The starting design is a 63-residue minibinder set against a DUF1643 domain-containing protein from Lactobacillales. All structures and binding outcomes here come from computation, not measurement.

Target: MNTERSTIVVEMLLNEEKTERYLYKRIWSKAKAPKLACVMTIHPGSTDPNSMDLTTMLIANAINEMGYDGFLGVNLTSKLQQKRKISASDFSEENDSAILEAFNDENVEKIIVAVGSSIKTNKEANTQLKNIIAQLSEERQKMVEVLVGLDGPVHPLTPIARGVGGWRFAKLKV

Starting binder: EVEWLMKKYGVSKKEAKAIVKIEKGGGDFDFSEYSRKKQKELLKIADELHAYVLEERRKRENQ

Predicted structure:
């Protein structure tokens, strides 16, 4: 019988009203320079750092299995609202700035676009992602990969992403 | 398809659409209205749909 211990630090960057989340940080290593991935999804699931939604749990498990010490979670849109369709009014300079800061974090070694097939089927989401990526240096753009299944971009909840063999990636085509 | 899922699993039209979207890689949906038990049920059905999709793809590739 043996005890294993882990300490996890969770941080969130929120607006004052706690109706928007710009950054989710989850780190399970005490290293001074933890090895991080940055993961982008569509919108935040919670503004309570003690709350764990299913997508966040799947991301954390996948990132851990890949040997990372944690992740930075960013979202294409910052509001908790569960709207059916993304529109340009869902984007903000505050959120875009937080995304860019996370993508440029010195401890981030991989940038994963995990927004799912909406990046192909929603023009405004596609345009917004491309505009954000275009603001990165060439070196940082090379770090950007897309979570994919058999036919293109998938989400962490997609069966193939949850299946045996783990996450698979492709380069972002601009 | 949505109608097939509704008949086979007895899920609502809304639930069947969510299952199809999940299986195809969609990320613009909201599970928060469902209990954890219901979320698990819908994801299990999505897994079964995915297995069916993979089998149909295999059949086409062997022709």
């Amino acid at each position: 019988m043996n005890t294993e211990r882990s300490t996890i630090v969770v941080e969130m960057l929120l607006n004052e009203e706690k109706t928007e989340r710009y950054l989710y940080k989850r780190i399970w290593s005490k290293a001074k320079a933890p090895k991080l991935a940055c993961v982008m999804t569509i919108h935040p699931g919670s503004t309570d750092p003690n709350s764990m939604d299913l997508t966040t749990m799947l991301i954390a498990n996948a990132i851990n299995e890949m040997g990372y010490d944690g992740f930075l979670g960013v979202n294409l849109t910052s509001k908790l609202q569960q709207k059916r369709k993304i529109s340009a009014s869902d984007f903000s300079e505050e959120n875009d700035s937080a995304i860019l800061e996370a993508f440029n974090d010195e401890n981030v070694e991989k940038i994963i676009v995990a927004v799912g097939s909406s990046i192909k089927t929603n023009k405004e989401a596609n345009t917004q992602l491309k505009n954000i990526i275009a603001q990165l240096s060439e070196e940082r753009q090379k770090m950007v990969e897309v979570l994919v299944g058999l036919d293109g971009p998938v989400h962490p909840l997609t069966p193939i992403a949850r299946g045996v063999g783990g996450w698979r990636f492709a380069k972002l085509k601009v | 398809e949505v109608e097939w899922l509704m008949k086979k699993y007895g899920v609502s039209k809304k639930e069947a659409k969510a299952i199809v979207k999940i299986e195809k890689g969609g990320g613009d949906f909201d599970f928060s209205e469902y209990s954890r038990k219901k979320q698990k049920e819908l994801l299990k059905i999505a897994d079964e749909l995915h297995a069916y999709v993979l089998e149909e793809r295999r059949k086409r590739e062997n022709q």

The binder's I22 in helix 2, loop residues F29 and F31, and L43 in helix 3 gather around target L157. The backbone of I22 hydrogen-bonds to target T158, and those of G25 and G26 to target S117. Along helix 3, L43 and D47 meet target R162, the latter through a salt bridge, and H50 rests on target P159 and I160. Binder R57 lies against target L150 and pairs with D151.

Each step alters the incumbent, the best design so far, and is compared with it.

## Step 1: position 36

Q: What does R to L at position 36, in helix 3, do?

A: It is predicted to be beneficial and is kept. The arginine has no stable target contact, whereas the leucine packs against target L54. Burying these nonpolar side chains together probably explains the gain.

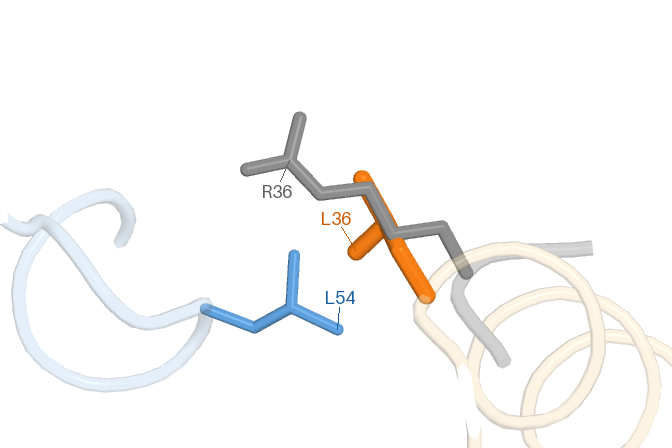
R to L at position 36 beside target L54, with the old side chain gray, the new one orange and the target blue. In every panel, a dashed line is a polar contact in that particular model; a bond that most other predictions lack is treated as absent in the text.

## Step 2: position 25

Q: How does G to F at loop position 25 fare?

A: Predicted affinity is much lower, and the incumbent stays. G25 forms a backbone hydrogen bond with target S117, but the variant cannot be placed confidently. A bulky ring may not fit where the backbones approach so closely.

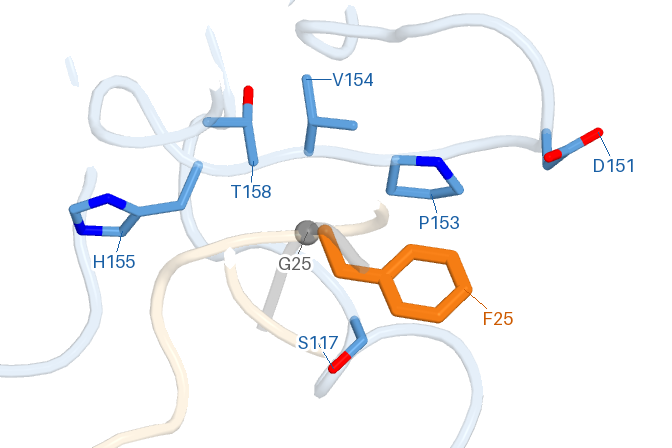
G to F at position 25, with target S117, H155 and neighbors.

## Step 3: position 18

Q: What follows from A to K at position 18, in helix 2?

A: The change is predicted to be neutral and is not kept. Neither side chain engages the target steadily, so the added charge seems to have no partner.

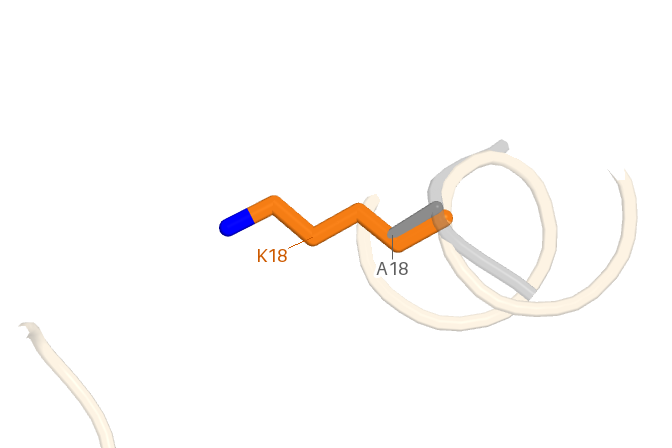
A to K at position 18, with no target residue close enough to draw.

## Step 4: positions 27, 29 and 57

Q: What about G to R at position 27, F to Y at 29 and R to W at 57?

A: The set is predicted to be strongly deleterious and is dropped. Unlike the lightly touching glycine, R27 packs and hydrogen-bonds with target H155. The ring at 29 leaves target H155 and L157 for H43 and Q82, while W57 loses target L150 and D151. New contacts elsewhere, including a salt bridge from binder E33 to target K83, do not compensate. No single change can be blamed.

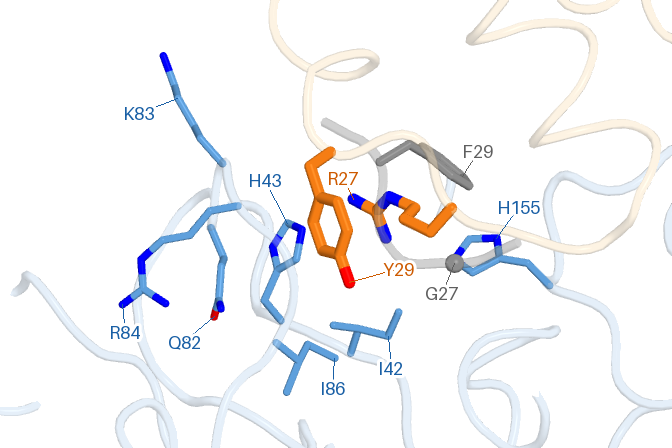
G to R at position 27 and F to Y at 29, with target H43, Q82, H155 and neighbors.

## Step 5: positions 23, 29 and 43

Q: How do E to M at position 23, F to I at 29 and L to V at 43 fare together?

A: Predicted affinity falls sharply, and no reliable arrangement emerges, so the incumbent stands. Binder E23 only grazes target T158 and P159, but F29 and L43 both cover target L157. Shrinking both could loosen that cluster, though the effects are not separated.

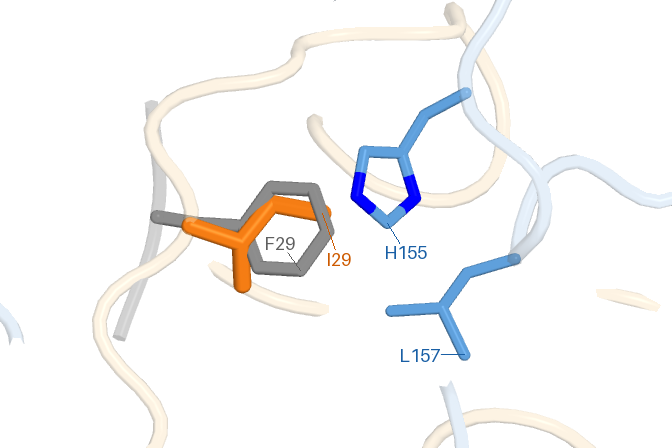
F to I at position 29, with target H155 and L157.

## Step 6: position 43

Q: What does L to W at position 43, in helix 3, do?

A: It is predicted to be highly deleterious and is discarded. The leucine sits against target L157, while the tryptophan variant has no confident placement. Nonpolar character alone seems insufficient here, and shape probably matters too.

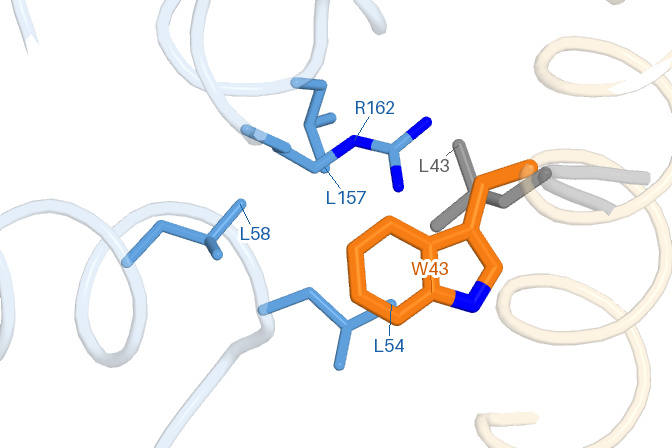
L to W at position 43, with target L54, L58, L157 and R162.

## Step 7: position 25

Q: What comes of G to N at position 25?

A: Predicted affinity is far lower, so glycine stays. N25 packs and hydrogen-bonds with target S117, and its backbone now pairs with target H155. However, binder I22 loses target L157 and T158, and F29 also loses L157. As with phenylalanine, adding a side chain appears to disturb the loop's close fit.

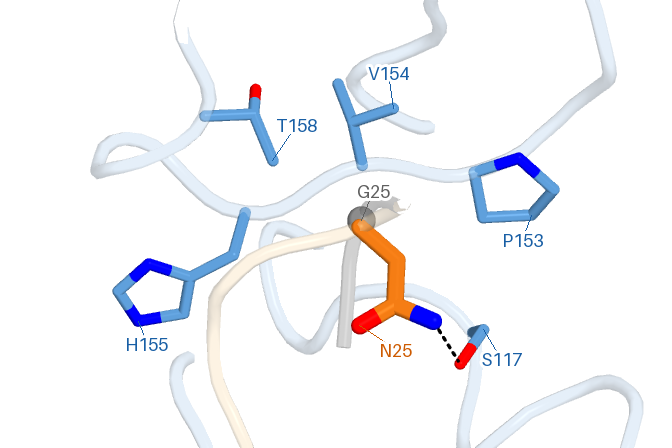
G to N at position 25, with target S117, H155 and neighbors.

## Step 8: positions 1, 40 and 62

Q: What about E to M at position 1, K to L at 40 and N to K at 62?

A: Together they are predicted to be beneficial, and all three enter the incumbent. L40, one helical turn from L36, packs on target L54, where the lysine had no lasting contact. Positions 1 and 62 stay unengaged, and binder R57 slips off target L150. A larger nonpolar patch is a plausible cause, but L40 is not tested alone.

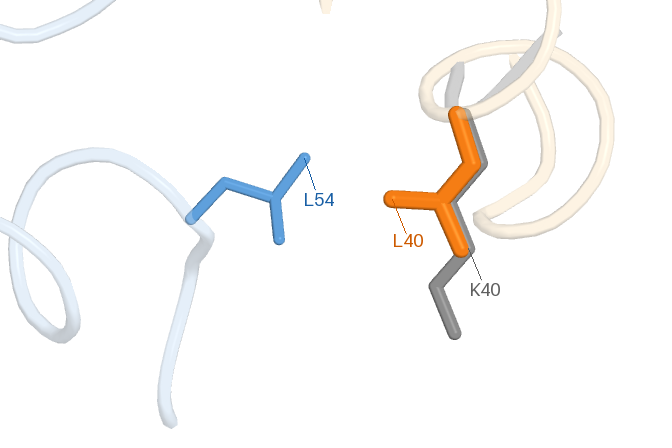
K to L at position 40, with target L54.

## Step 9: positions 23, 54 and 57

Q: How do E to T at position 23, L to E at 54 and R to F at 57 fare?

A: Predicted affinity is lower, and none is kept. Position 23 still only brushes target T158 and P159, and position 54 gives up a faint contact with target L150. F57 cannot form the salt bridge to target D151, and binder L43 leaves target R162. The lost charge pair may contribute.

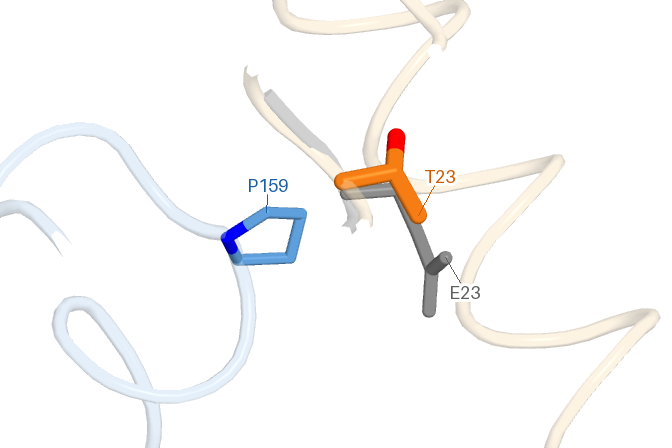
E to T at position 23, with target P159.

## Step 10: positions 32, 47 and 57

Q: What follows from S to H at position 32, D to M at 47 and R to L at 57?

A: The combination is predicted to be deleterious and is set aside. Position 32 trades a light touch on target Q81 for packing on G45 and D53, and M47 settles on target P159. The salt bridges to target R162 and D151 vanish, as does binder F29's backbone bond to target H43. Gains here and at binder E33 and H50 apparently cannot cover those losses.

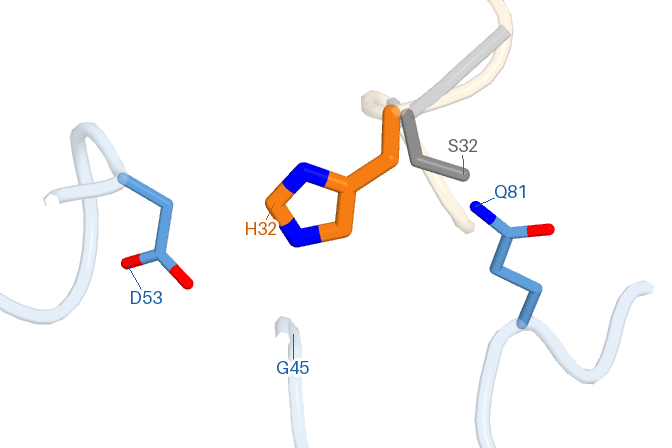
S to H at position 32, with target G45, D53 and Q81.

## Step 11: positions 29, 43 and 57

Q: What about F to L at position 29, L to H at 43 and R to K at 57?

A: Predicted affinity drops steeply, with no dependable placement, and the incumbent remains. The original residues contact target H43, H155, L157, R162 and D151. Lysine preserves the charge at 57, while polar histidine may suit target L157 poorly, but this step cannot assign the cause.

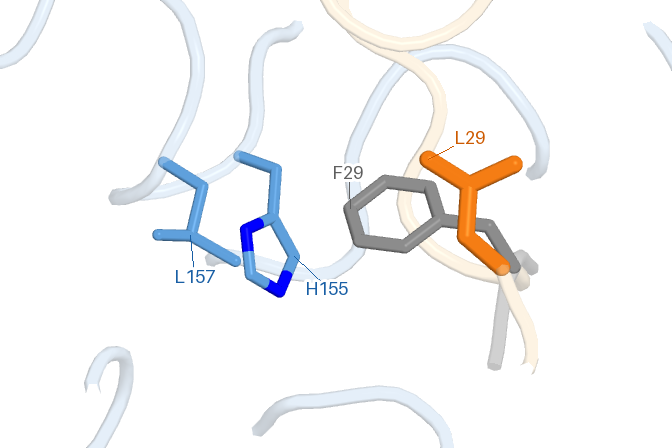
F to L at position 29, with target H155 and L157.

## Step 12: position 57

Q: What does R to Y at position 57 do alone?

A: It is predicted to be deleterious, so arginine stays. Tyrosine makes no steady contact, the salt bridge to target D151 disappears, and binder L43 loses target R162. This isolated change supports a role for the charge pair.

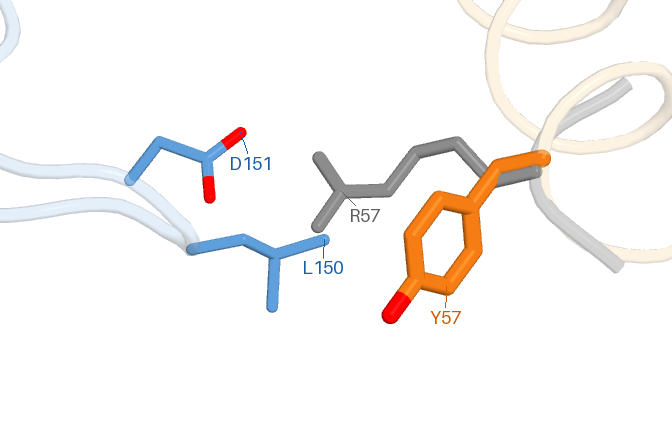
R to Y at position 57, with target L150 and D151.

## Step 13: positions 24, 28 and 40

Q: How do K to R at position 24, D to P at 28 and L to F at 40 fare?

A: Predicted affinity is much lower, and the set is dropped. Position 24 still skims target S117, and position 40 still packs on target L54. P28 packs on target I42 and H43, replacing the aspartate's glancing contacts, while binder G27 gains target S118 and R57 regains L150. These contacts do not explain the loss, though proline might strain the loop.

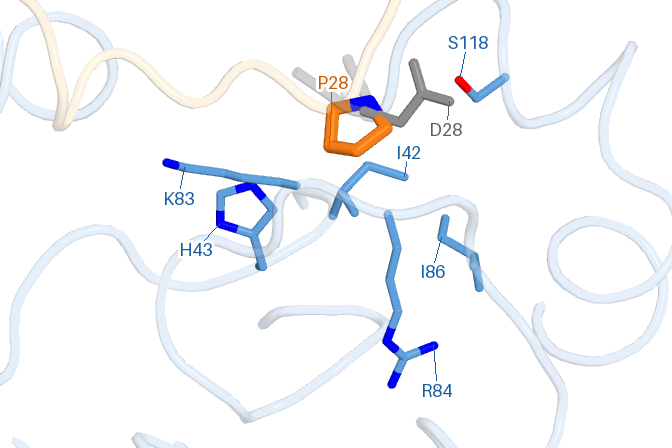
D to P at position 28, with target I42, H43 and neighbors.

## Step 14: position 29

Q: What does F to L at position 29 do alone?

A: It is predicted to be neutral and is not adopted. Packing on target H155 and L157 goes, and the backbone bond to target H43 fades to a light touch. Binder I22, H50 and R57 pick up target H155, I160 and L150 respectively, perhaps compensating. This change alone therefore does not explain step 11.

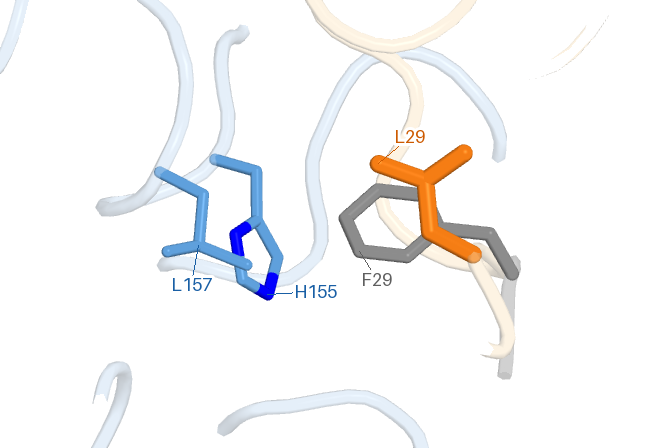
F to L at position 29, with target H155 and L157.

## Step 15: position 46

Q: What comes of A to G at position 46, in helix 3?

A: Predicted affinity is about the same, and alanine stays. Either residue only grazes target P159, suggesting a minor role. Binder H50 and R57 gain packing while L43 loses target R162.

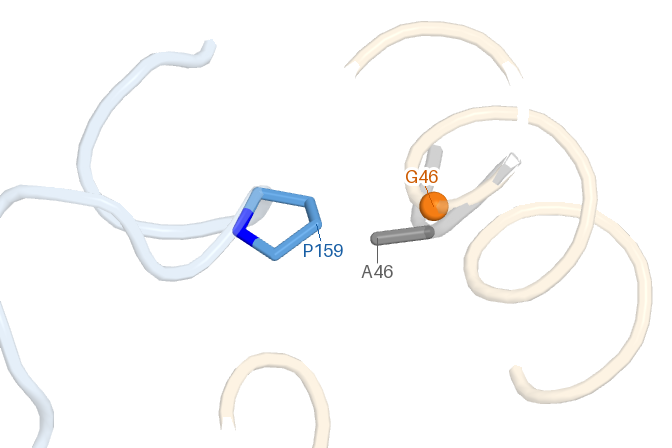
A to G at position 46, with target P159.

## Step 16: position 29

Q: How does F to V at position 29 fare?

A: This change is predicted to be neutral, leaving the incumbent in place. Valine retains none of the phenylalanine's steady contacts, but binder D30 meets target Q81, and H50 and R57 gain packing. The ring again appears dispensable.

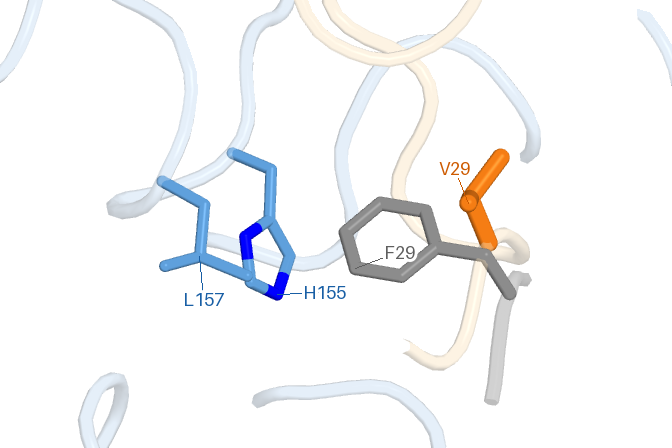
F to V at position 29, with target H155 and L157.

## Step 17: position 29

Q: What does F to N at position 29 do?

A: Predicted affinity is higher, and the change is kept. N29 has no stable target contact, but binder D30 now hydrogen-bonds to target H43 and I22 packs on target H155. Less favorably, binder K14 nears the like-charged target K83, and L43 loses target R162. The benefit is probably indirect, with asparagine perhaps suiting the loop's shape or exposure better than leucine or valine.

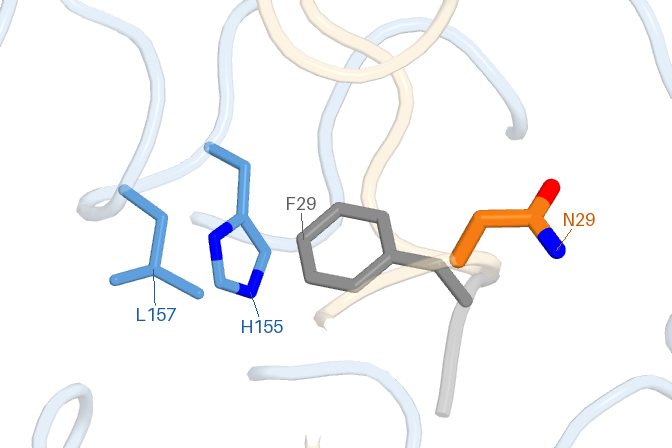
F to N at position 29, with target H155 and L157.

## What this target wants

The best design comes from step 17 and carries M1, N29, L36, L40 and K62. Its predicted affinity is far higher than the starting design's, and its modelled interface is confident.

Final binder: MVEWLMKKYGVSKKEAKAIVKIEKGGGDNDFSEYSLKKQLELLKIADELHAYVLEERRKREKQ

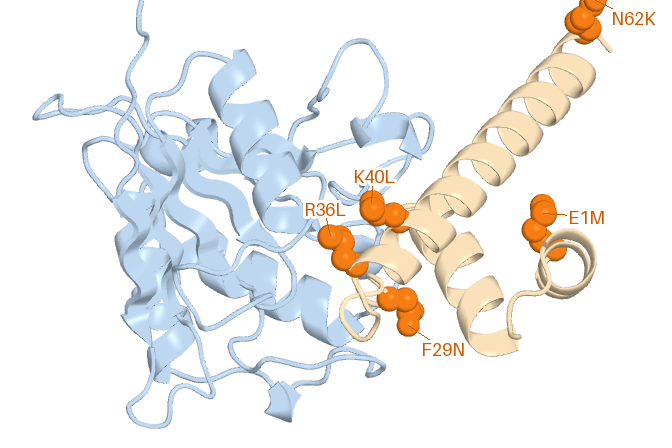
The final complex, with the target pale blue, the binder pale orange and side chains that differ from the start as orange spheres.

The predictions favor leucine at binder position 36 against target L54, joined in the best design by L40 and Q39. They favor keeping L43, which packs with I22 on target L157. At the binder's loop, G25 and G26 hold backbone bonds to target S117, and asparagine is preferred at 29, beside D30's bond to target H43.

Charged partners complete the modelled interface: binder R57 with target D151, D47 with target R162, and E33 with target K83. Only R57 among these is tested alone. Binder H50 covers target P159 and I160.

The predictions argue against added side chains at 25, tryptophan at 43 and losing the arginine at 57. They also caution against judging a change by its own new contacts, since these can come at the cost of the surrounding fit.